# Reading a cupin-binding interface, one substitution at a time

The target is a cupin domain protein from Planctomycetia; cupins are known for their compact beta-barrel fold. The binder is a 90-residue minibinder.

Target sequence: MQQNLFGNIPSSLPDELIETLASGDKVRVERIVSQGHHSAEDFWYDQEEAEWVLLLKGNARLVFQDPAEAVELQPGDYVLIAAHRKHRVDWTAPDTQTIWLAVFFRESTDD

Starting binder: EEEERRSRSSFSFESNPVFALAVSLSIAYLLELYLSNDLSLREVLELIIEAFEEIREAVEGGELGEGMTEEEVRAWVERMLQRIRRRRRR

This is the structural model for those sequences.
């Protein structure tokens, strides 16, 4: 089976397309495709996992709390989001597909 | 194991900045190989999982630590990635 990070994406995306591409003991890799999708008003992610996320195509803006920060993303940009760092997707470009590669991981059980 | 405890204490909030840097460098390296058609997507995804495990073990064991510069971490990552790629190819 041929696999391509830029392929096999429906032309219509009523919701973000989220696919797990691979997983291991404490790590998961997802492809996420957005097209104008963004977090609901007042919604903030607060994740148990840290997240390394790369924008492969498109454009997006992430907004963080503590400290408050907005990050504009274009292809090639990545962000490391610490576990429990509250963030949200403020917008994604509506006129193209925005493709993200996200790696979620947990630190060791050293707690 | 003693290094593991010290490393964990040092990285409590930025949550292992050496770990995060090593992961970022590894993924960037592997994606470059994917985009240049040197690796298939399946190979990249498998190597990401293996690299994560190698990096976690290295941080826990003290081989990767707070005192390393970005250049030293990059060199370690490149050697680790070449090692796991060769192991897979045999």
């Amino acid at each position: 089976m041929q696999q391509n990070l830029f392929g096999n994406i429906p032309s219509s995306l009523p919701d973000e397309l989220i696919e797990t591409l691979a997983s291991g003991d404490k790590v998961r890799v997802e492809r996420i495709v957005s097209q104008g999708h963004h977090s609901a008003e007042d919604f903030w992610y607060d994740q148990e996992e840290a997240e390394w996320v790369l924008l492969l195509k498109g454009n997006a803006r992430l907004v963080f709390q503590d400290p408050a920060e907005a990050v504009e993303l274009q292809p090639g940009d990545y962000v490391l989001i610490a576990a429990h760092r509250k963030h949200r997707v403020d917008w994604t470009a509506p006129d193209t597909q925005t493709i993200w590669l996200a790696v979620f991981f947990r630190e060791s059980t050293d707690d | 194991e003693e290094e593991e405890r010290r490393s964990r204490s040092s990285f409590s909030f930025e949550s292992n900045p050496v770990f995060a840097l090593a992961v970022s460098l590894s993924i960037a390296y592997l994606l470059e190989l994917y985009l240049s058609n040197d690796l298939s997507l399946r190979e990249v995804l498998e190597l990401i999982i293996e690299a994560f495990e190698e990096i976690r073990e290295a941080v826990e064991g003290g081989e990767l630590g707070e005192g390393m510069t970005e250049e030293e971490v990059r060199a370690w990552v490149e050697r680790m990635l070449q090692r796991i790629r060769r192991r897979r190819r045999r």

Every structure and every binding outcome below comes from computation, so none of it should be read as a laboratory finding.

The site combines a greasy strand surface with more polar edges. On the target's strands, L21, A22, V27, V29, W52, L54, L56, L101, V103 and F105 offer mostly hydrophobic surface, with Y78 and L80 nearby. Loops frame it: M1 to F6 on one side, D25 and K26 on another, and R106, E107 and S108 beyond F105.

The starting binder covers this site with its second and third helices. From helix 2, F19 packs against the target's F105, I27 against W52 and V103, L31 against L101, and L35 against F6. S24 hydrogen-bonds to W52, while Y34 reaches N4 and L5. From helix 3, L41 meets the N-terminal loop, L45 sits against L21 and V29, I49 against A22, S23 and V27, and F52 against V27 and F105.

In each round, substitutions are made to the best design so far, called the baseline.

## Round 1: A to K at position 28

The computed comparison between K at position 28 and the baseline is a tie, so the baseline stays. A28 sits on helix 2 and has no steady contact with the target. The new lysine lies against the target's Y78, but the binder's S24 gives up its own contact with that tyrosine. One plausible reading is that the longer side chain's gain is offset by that loss.

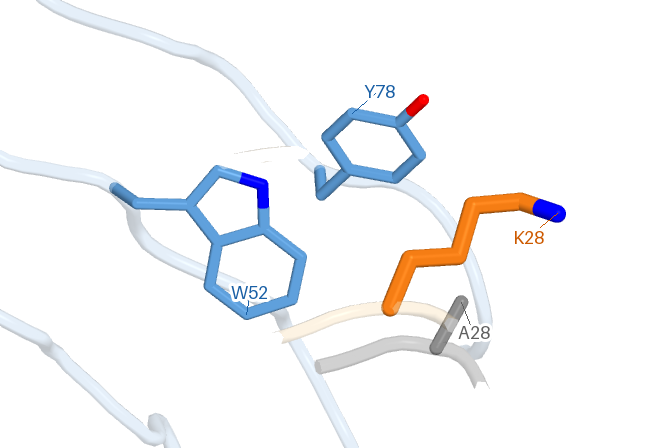
Position 28 with A (gray) replaced by K (orange), beside the target's W52 and Y78 (blue). Only one of the repeated predictions is pictured each time, with dashes for its possible hydrogen bonds; the text goes by what most predictions agree on, which may be fewer bonds.

## Round 2: I to F at position 49

The variant with F at position 49 is likely a looser binder than the baseline, by the model's estimate, and is set aside. I49, on helix 3, packs on the target's A22, S23 and V27. The phenylalanine has no reliably modelled position, so its contacts can't be compared. Its greater bulk may be hard to fit where isoleucine sits, though that is only an inference.

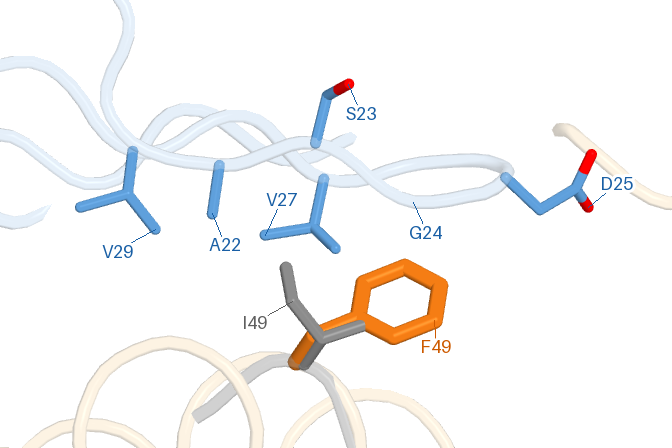
F at position 49, laid onto the earlier design's pose, near the target's A22, S23, G24, D25, V27 and V29.

## Round 3: I to K at position 49

With K at position 49, the binder's predicted grip on the target loosens, and the baseline is kept. The same isoleucine is lost from the same patch of A22, S23 and V27. Again the model offers no dependable placement for the replacement. Lysine is charged, and a likely problem is the cost of putting that charge where a hydrophobic side chain had been packing against the target.

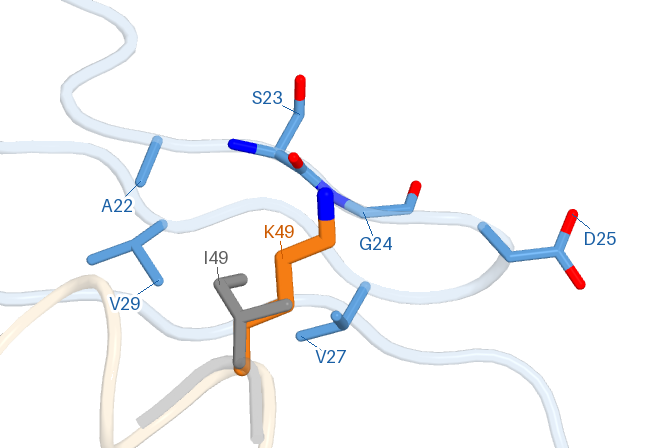
K at position 49, laid onto the earlier design's pose, near the target's A22, S23, G24, D25, V27 and V29.

## Round 4: L to R at position 31, with F to I at position 52

Binding to the target is examined for this pair of substitutions, and the predicted result is a loss relative to the baseline, which remains in place. L31, on helix 2, packs against the target's L101; F52, on helix 3, packs against V27 and F105. Neither replacement has a trustworthy modelled pose. Arginine's charge looks ill suited to a leucine's greasy setting, but the two changes arrive together, so the loss can't be assigned to either one.

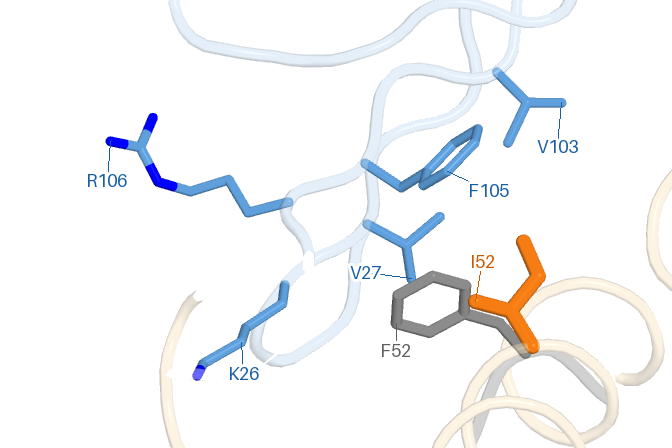
I at position 52, from the paired variant, laid onto the earlier design's pose near the target's K26, V27, V103, F105 and R106.

## Round 5: F to M at position 52

The variant's predicted grip on the target is tighter than before, and M52 joins the baseline. The old phenylalanine and the new methionine touch the same target residues, V27 and F105. Methionine keeps the position hydrophobic while adding flexibility, which may help it settle there. The contacts alone don't explain the gain: the only other change listed is unfavorable, with the binder's R56 now close to the like-charged K26 of the target.

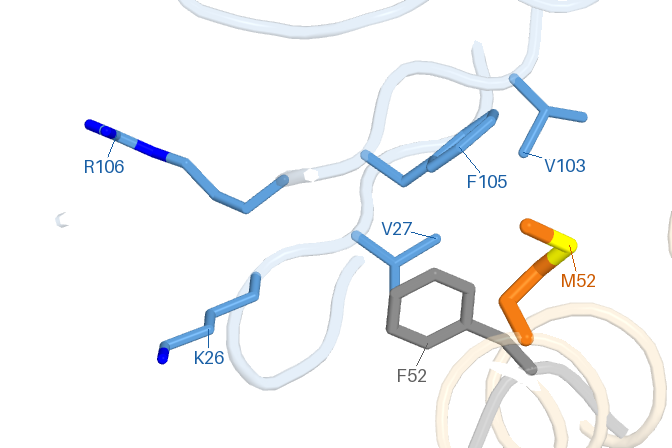
Position 52 with F replaced by M, beside the target's K26, V27, V103, F105 and R106.

## Round 6: A to Y at position 20

Once Y is adopted at position 20, the binder is predicted to bind the target much more tightly, and the change is carried forward. A20, on helix 2, had only slight contact with the target's L80. The tyrosine packs on A50, F105 and E107 instead. The whole pose shifts too: the binder's F19 reaches R106 and E107 and L31 gains W52, while V23 loses W52, S24 loses Y78 and I49 loses A22. A large aromatic side chain probably fills space that alanine left open.

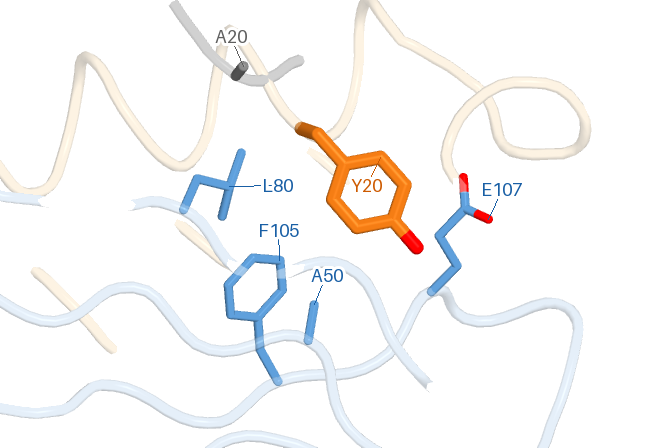
Position 20 with A replaced by Y, beside the target's A50, L80, F105 and E107.

## Round 7: V to R at position 23, with I to M at position 48

In the modelled comparison with the baseline, there is a large advantage to the baseline, so neither substitution is kept. V23, on helix 2, packs on the target's F105. I48, on helix 3, only grazes V29 and V103. Neither new side chain can be placed with confidence. A charged arginine in valine's place beside F105 is a reasonable suspect, but the pairing leaves the separate contributions unresolved.

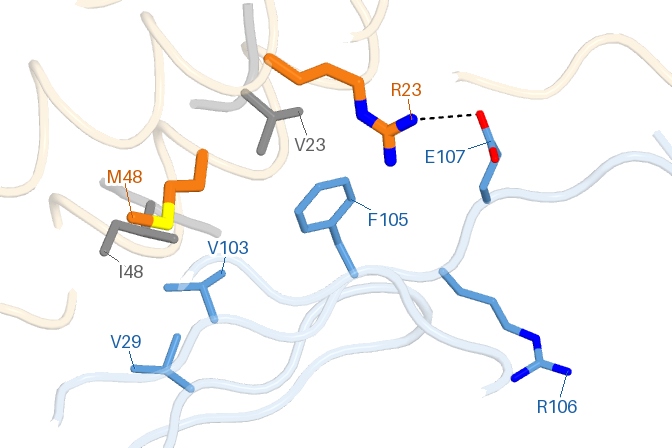
R at position 23 and M at position 48, near the target's V29, V103, F105, R106 and E107.

## Round 8: A to K at position 28, on the newer baseline

This substitution returns now that Y20 and M52 are in place, and this time the variant is likely a far looser binder than the baseline, according to the prediction. The baseline holds. Both the alanine and the lysine make only light contact with the target's W52 and Y78, so the local contacts don't account for the drop. The pose does shift, and lysine's extra length and charge may be harder to accommodate in the newer arrangement.

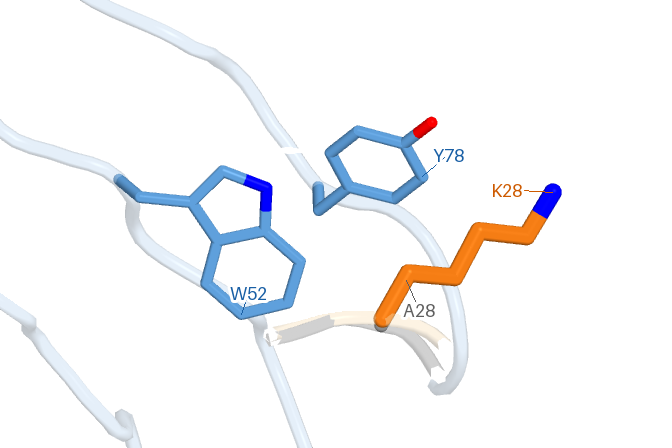
Position 28 with A replaced by K on the newer baseline, beside the target's W52 and Y78.

## Round 9: L to A at position 31, with L to G at position 35

The predicted grip of this double variant loosens greatly, and the baseline is unchanged. On helix 2, L31 packs on the target's W52 and L101, and L35 on F6 and L56. Both replacements are much smaller, and neither has a dependable modelled pose. Lost hydrophobic surface is the likely reason, although the relative importance of the two leucines remains unknown.

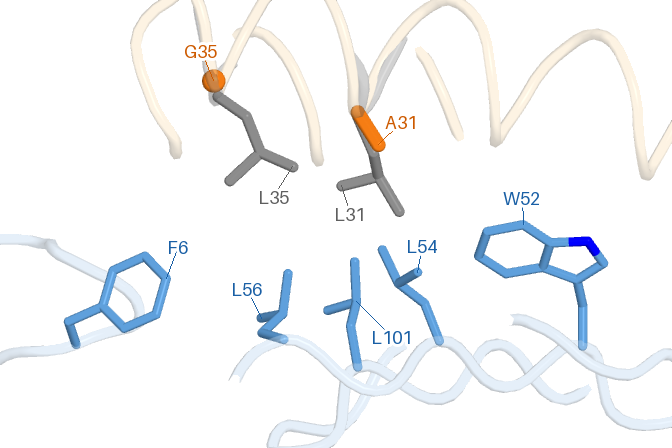
A at position 31 and G at position 35, near the target's F6, W52, L54, L56 and L101.

## Round 10: V to R at position 59

Binding is examined for R at position 59, and the computed result is parity with the baseline, which stays. V59, on helix 3, has no steady contact with the target. The arginine's side chain hydrogen-bonds to the backbone of the target's E107, and the binder's E60 gains a hydrogen bond to T109. Meanwhile, R56 loses its bonds to the backbone of K26 and R106. New polar contacts seem to be offset by old ones given up.

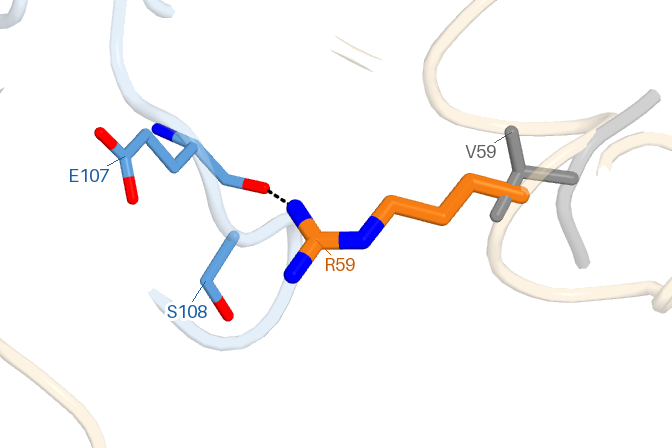
Position 59 with V replaced by R, beside the target's E107 and S108.

## Round 11: I to V at position 49

The variant's grip on the target is predicted to be much looser than before, so I49 is retained. In the current baseline, I49 packs on the target's S23, G24 and V27. Valine keeps only the contact with V27. It is still hydrophobic but slightly smaller, so the likely cost is reach: the shorter side chain no longer covers the neighboring S23 and G24.

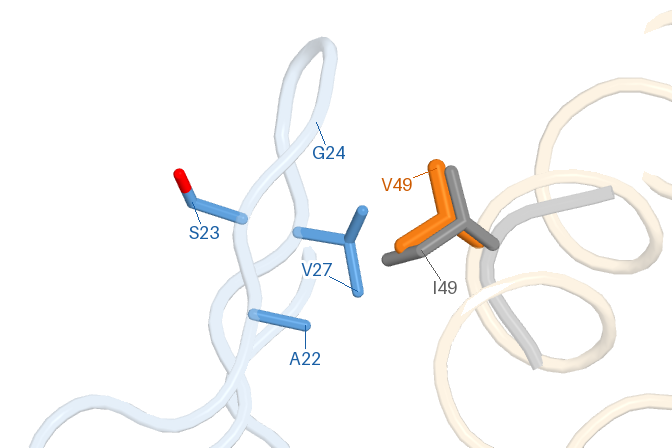
Position 49 with I replaced by V, beside the target's A22, S23, G24 and V27.

## Round 12: Y to E at position 34

With E at position 34, the binder is expected to bind the target much more loosely, and the baseline is kept. Y34, on helix 2, packs on the target's L5 and hydrogen-bonds to its backbone. The glutamate holds no steady contact with the target. Elsewhere, the binder's L35 lets go of F6 and R56 loses its bond to the backbone of K26. Swapping an aromatic ring for a charged side chain probably removes the packing that L5 favors.

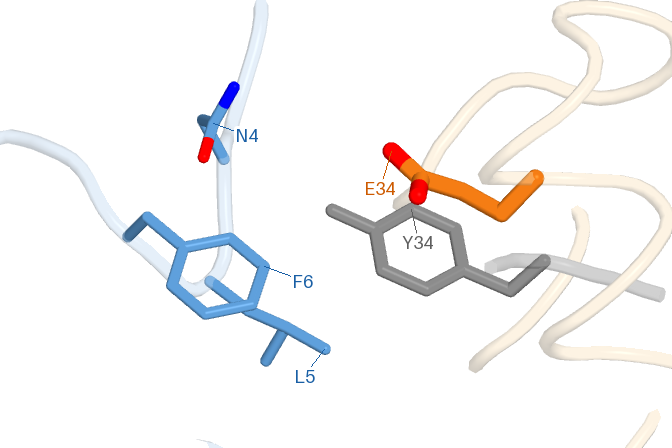
Position 34 with Y replaced by E, beside the target's N4, L5 and F6.

## Round 13: Y to H at position 20

Set against the baseline, H at position 20 gives a large predicted advantage to the baseline, so the tyrosine stays. Y20 packs on the target's A50, F105 and E107; the histidine packs on L80 instead. The pose shifts as well, costing F19 its contact with R106 and I49 its contact with G24, though V23 regains W52 and S24 regains Y78. Histidine is aromatic but smaller and more polar than tyrosine, and may not fill the same space.

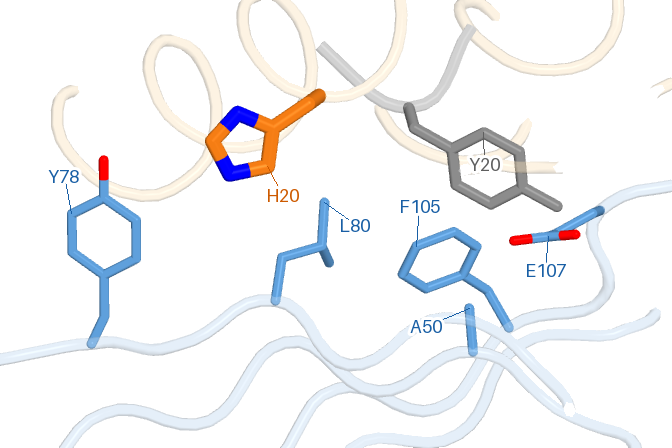
Position 20 with Y replaced by H, beside the target's A50, Y78, L80, F105 and E107.

## Round 14: L to E at position 21, with I to M at position 27

This paired variant is likely a tighter binder than the baseline, in the model's ranking, and both substitutions are carried forward. Position 21, on helix 2, has no steady contact with the target before or after. Position 27 packs on W52 and V103 with either side chain. Elsewhere, the binder's L31 gains L54, L41 gains Q2 and R42 gains M1. Methionine's flexibility may help at 27, but the pair can't show which change matters.

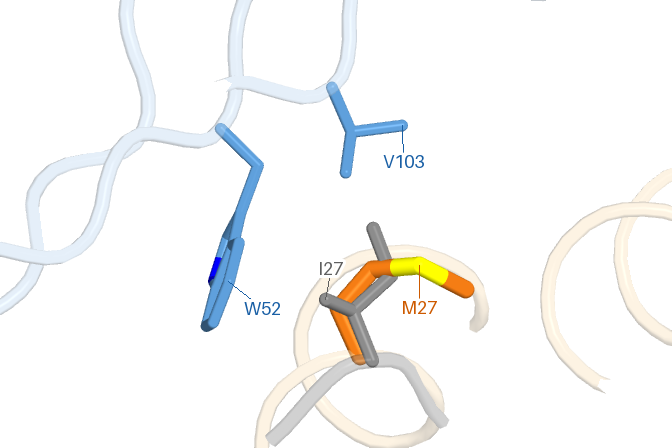
Position 27 with I replaced by M, from the paired variant, beside the target's W52 and V103.

## Round 15: S to A at position 24

The predicted grip loosens with A at position 24, and the serine stays in the baseline. S24, on helix 2, hydrogen-bonds to the target's W52. Alanine, which has no polar group on its side chain, makes only light contact with W52 and Y78. The loss of that hydrogen bond is a likely cause, though A28 also loses its packing on Y78 and R56 its bond to the backbone of K26.

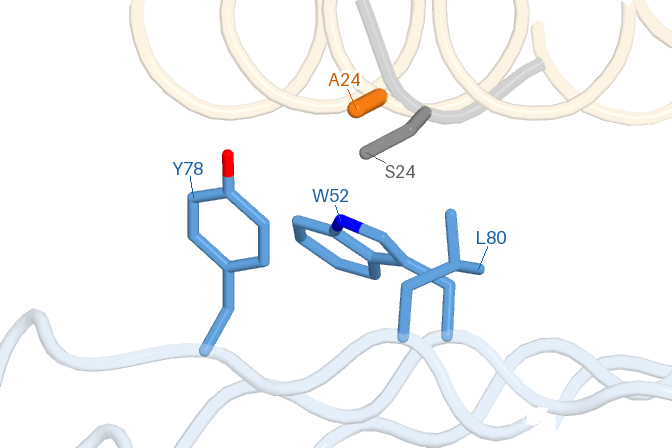
Position 24 with S replaced by A, beside the target's W52, Y78 and L80.

## Round 16: V to R at position 59, on the newer baseline

Binding is examined again for this substitution, now with E21 and M27 present, and the model once more predicts parity with the baseline, which is kept. This time the arginine only brushes the target's E107, without the earlier hydrogen bond, and the binder's R42 loses M1. A weak contact at the edge of the interface seems to add little.

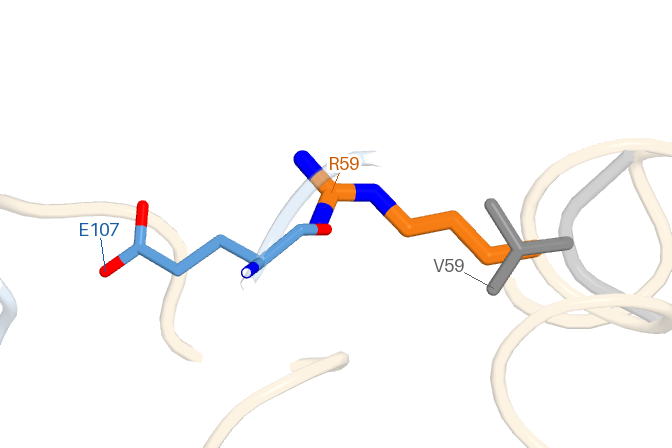
Position 59 with V replaced by R on the newer baseline, beside the target's E107.

## Round 17: R to Y at position 56

The variant's predicted grip is no tighter or looser than before, and the baseline stands. R56, on helix 3, hydrogen-bonds to the backbone of the target's D25, K26 and R106 and packs on S108. The tyrosine keeps the bond to R106's backbone and packs on K26, but gives up the rest. Its aromatic surface and remaining polar group may together make up for the arginine's lost bonds.

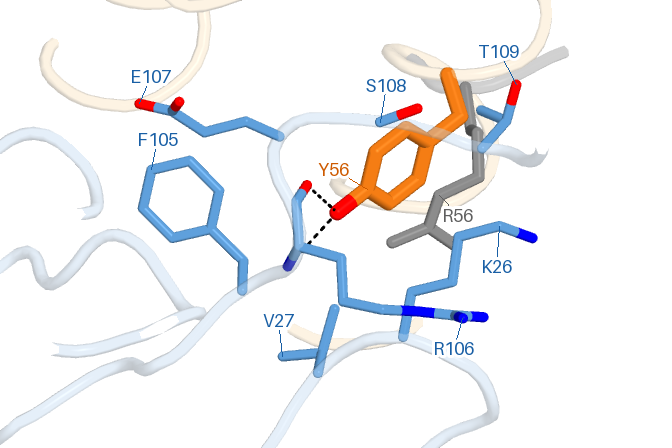
Position 56 with R replaced by Y, beside the target's K26, V27, F105, R106, E107, S108 and T109.

## The final design

The best design is the baseline carried out of round 14, with Y20, E21, M27 and M52. It is predicted to bind far more tightly than the starting binder, and its modelled interface is confident.

Final binder: EEEERRSRSSFSFESNPVFYEAVSLSMAYLLELYLSNDLSLREVLELIIEAMEEIREAVEGGELGEGMTEEEVRAWVERMLQRIRRRRRR

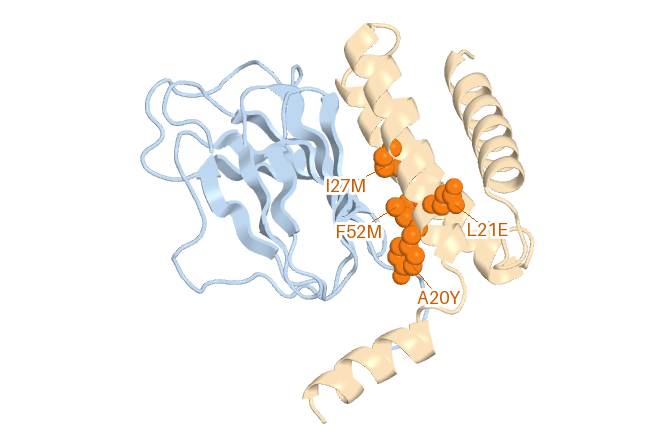
The whole complex, with the target in pale blue, the binder in pale orange, and the side chains that differ from the start as orange spheres.

## What this target wants from a binder

The predictions favor a hydrophobic core supported by a few well-placed polar contacts. Position 20 asks for a large aromatic: tyrosine, packing on the target's F105 and E107, is strongly preferred over both alanine and histidine. Position 49 wants isoleucine, since phenylalanine, lysine and even valine are all predicted to be worse beside A22, S23, G24 and V27.

Methionine suits position 52, against V27 and F105, better than phenylalanine does. It is also accepted at 27, against W52 and V103, although its benefit there is tied up with the change at 21. Leucines at 31 and 35 cover W52, L54, L101, F6 and L56; shrinking both together is costly, and the evidence doesn't separate them. Valine at 23 also appears worth keeping beside F105, with the same doubt, because arginine was tried there only alongside another change.

At the polar points, serine at 24 pairs with W52, and tyrosine at 34 combines packing on L5 with a hydrogen bond to its backbone. Position 56 is more forgiving, with arginine and tyrosine predicted to be equivalent.

The main things to avoid are charge at 34 or 49 and lost side-chain volume at 20 or 49. Lysine at 28 depends on its surroundings, neutral in the first design but harmful in the later one, so alanine is the safer choice. Arginine at 59 is tolerated without a predicted gain: extra contacts at the rim do not stand in for a well-filled center.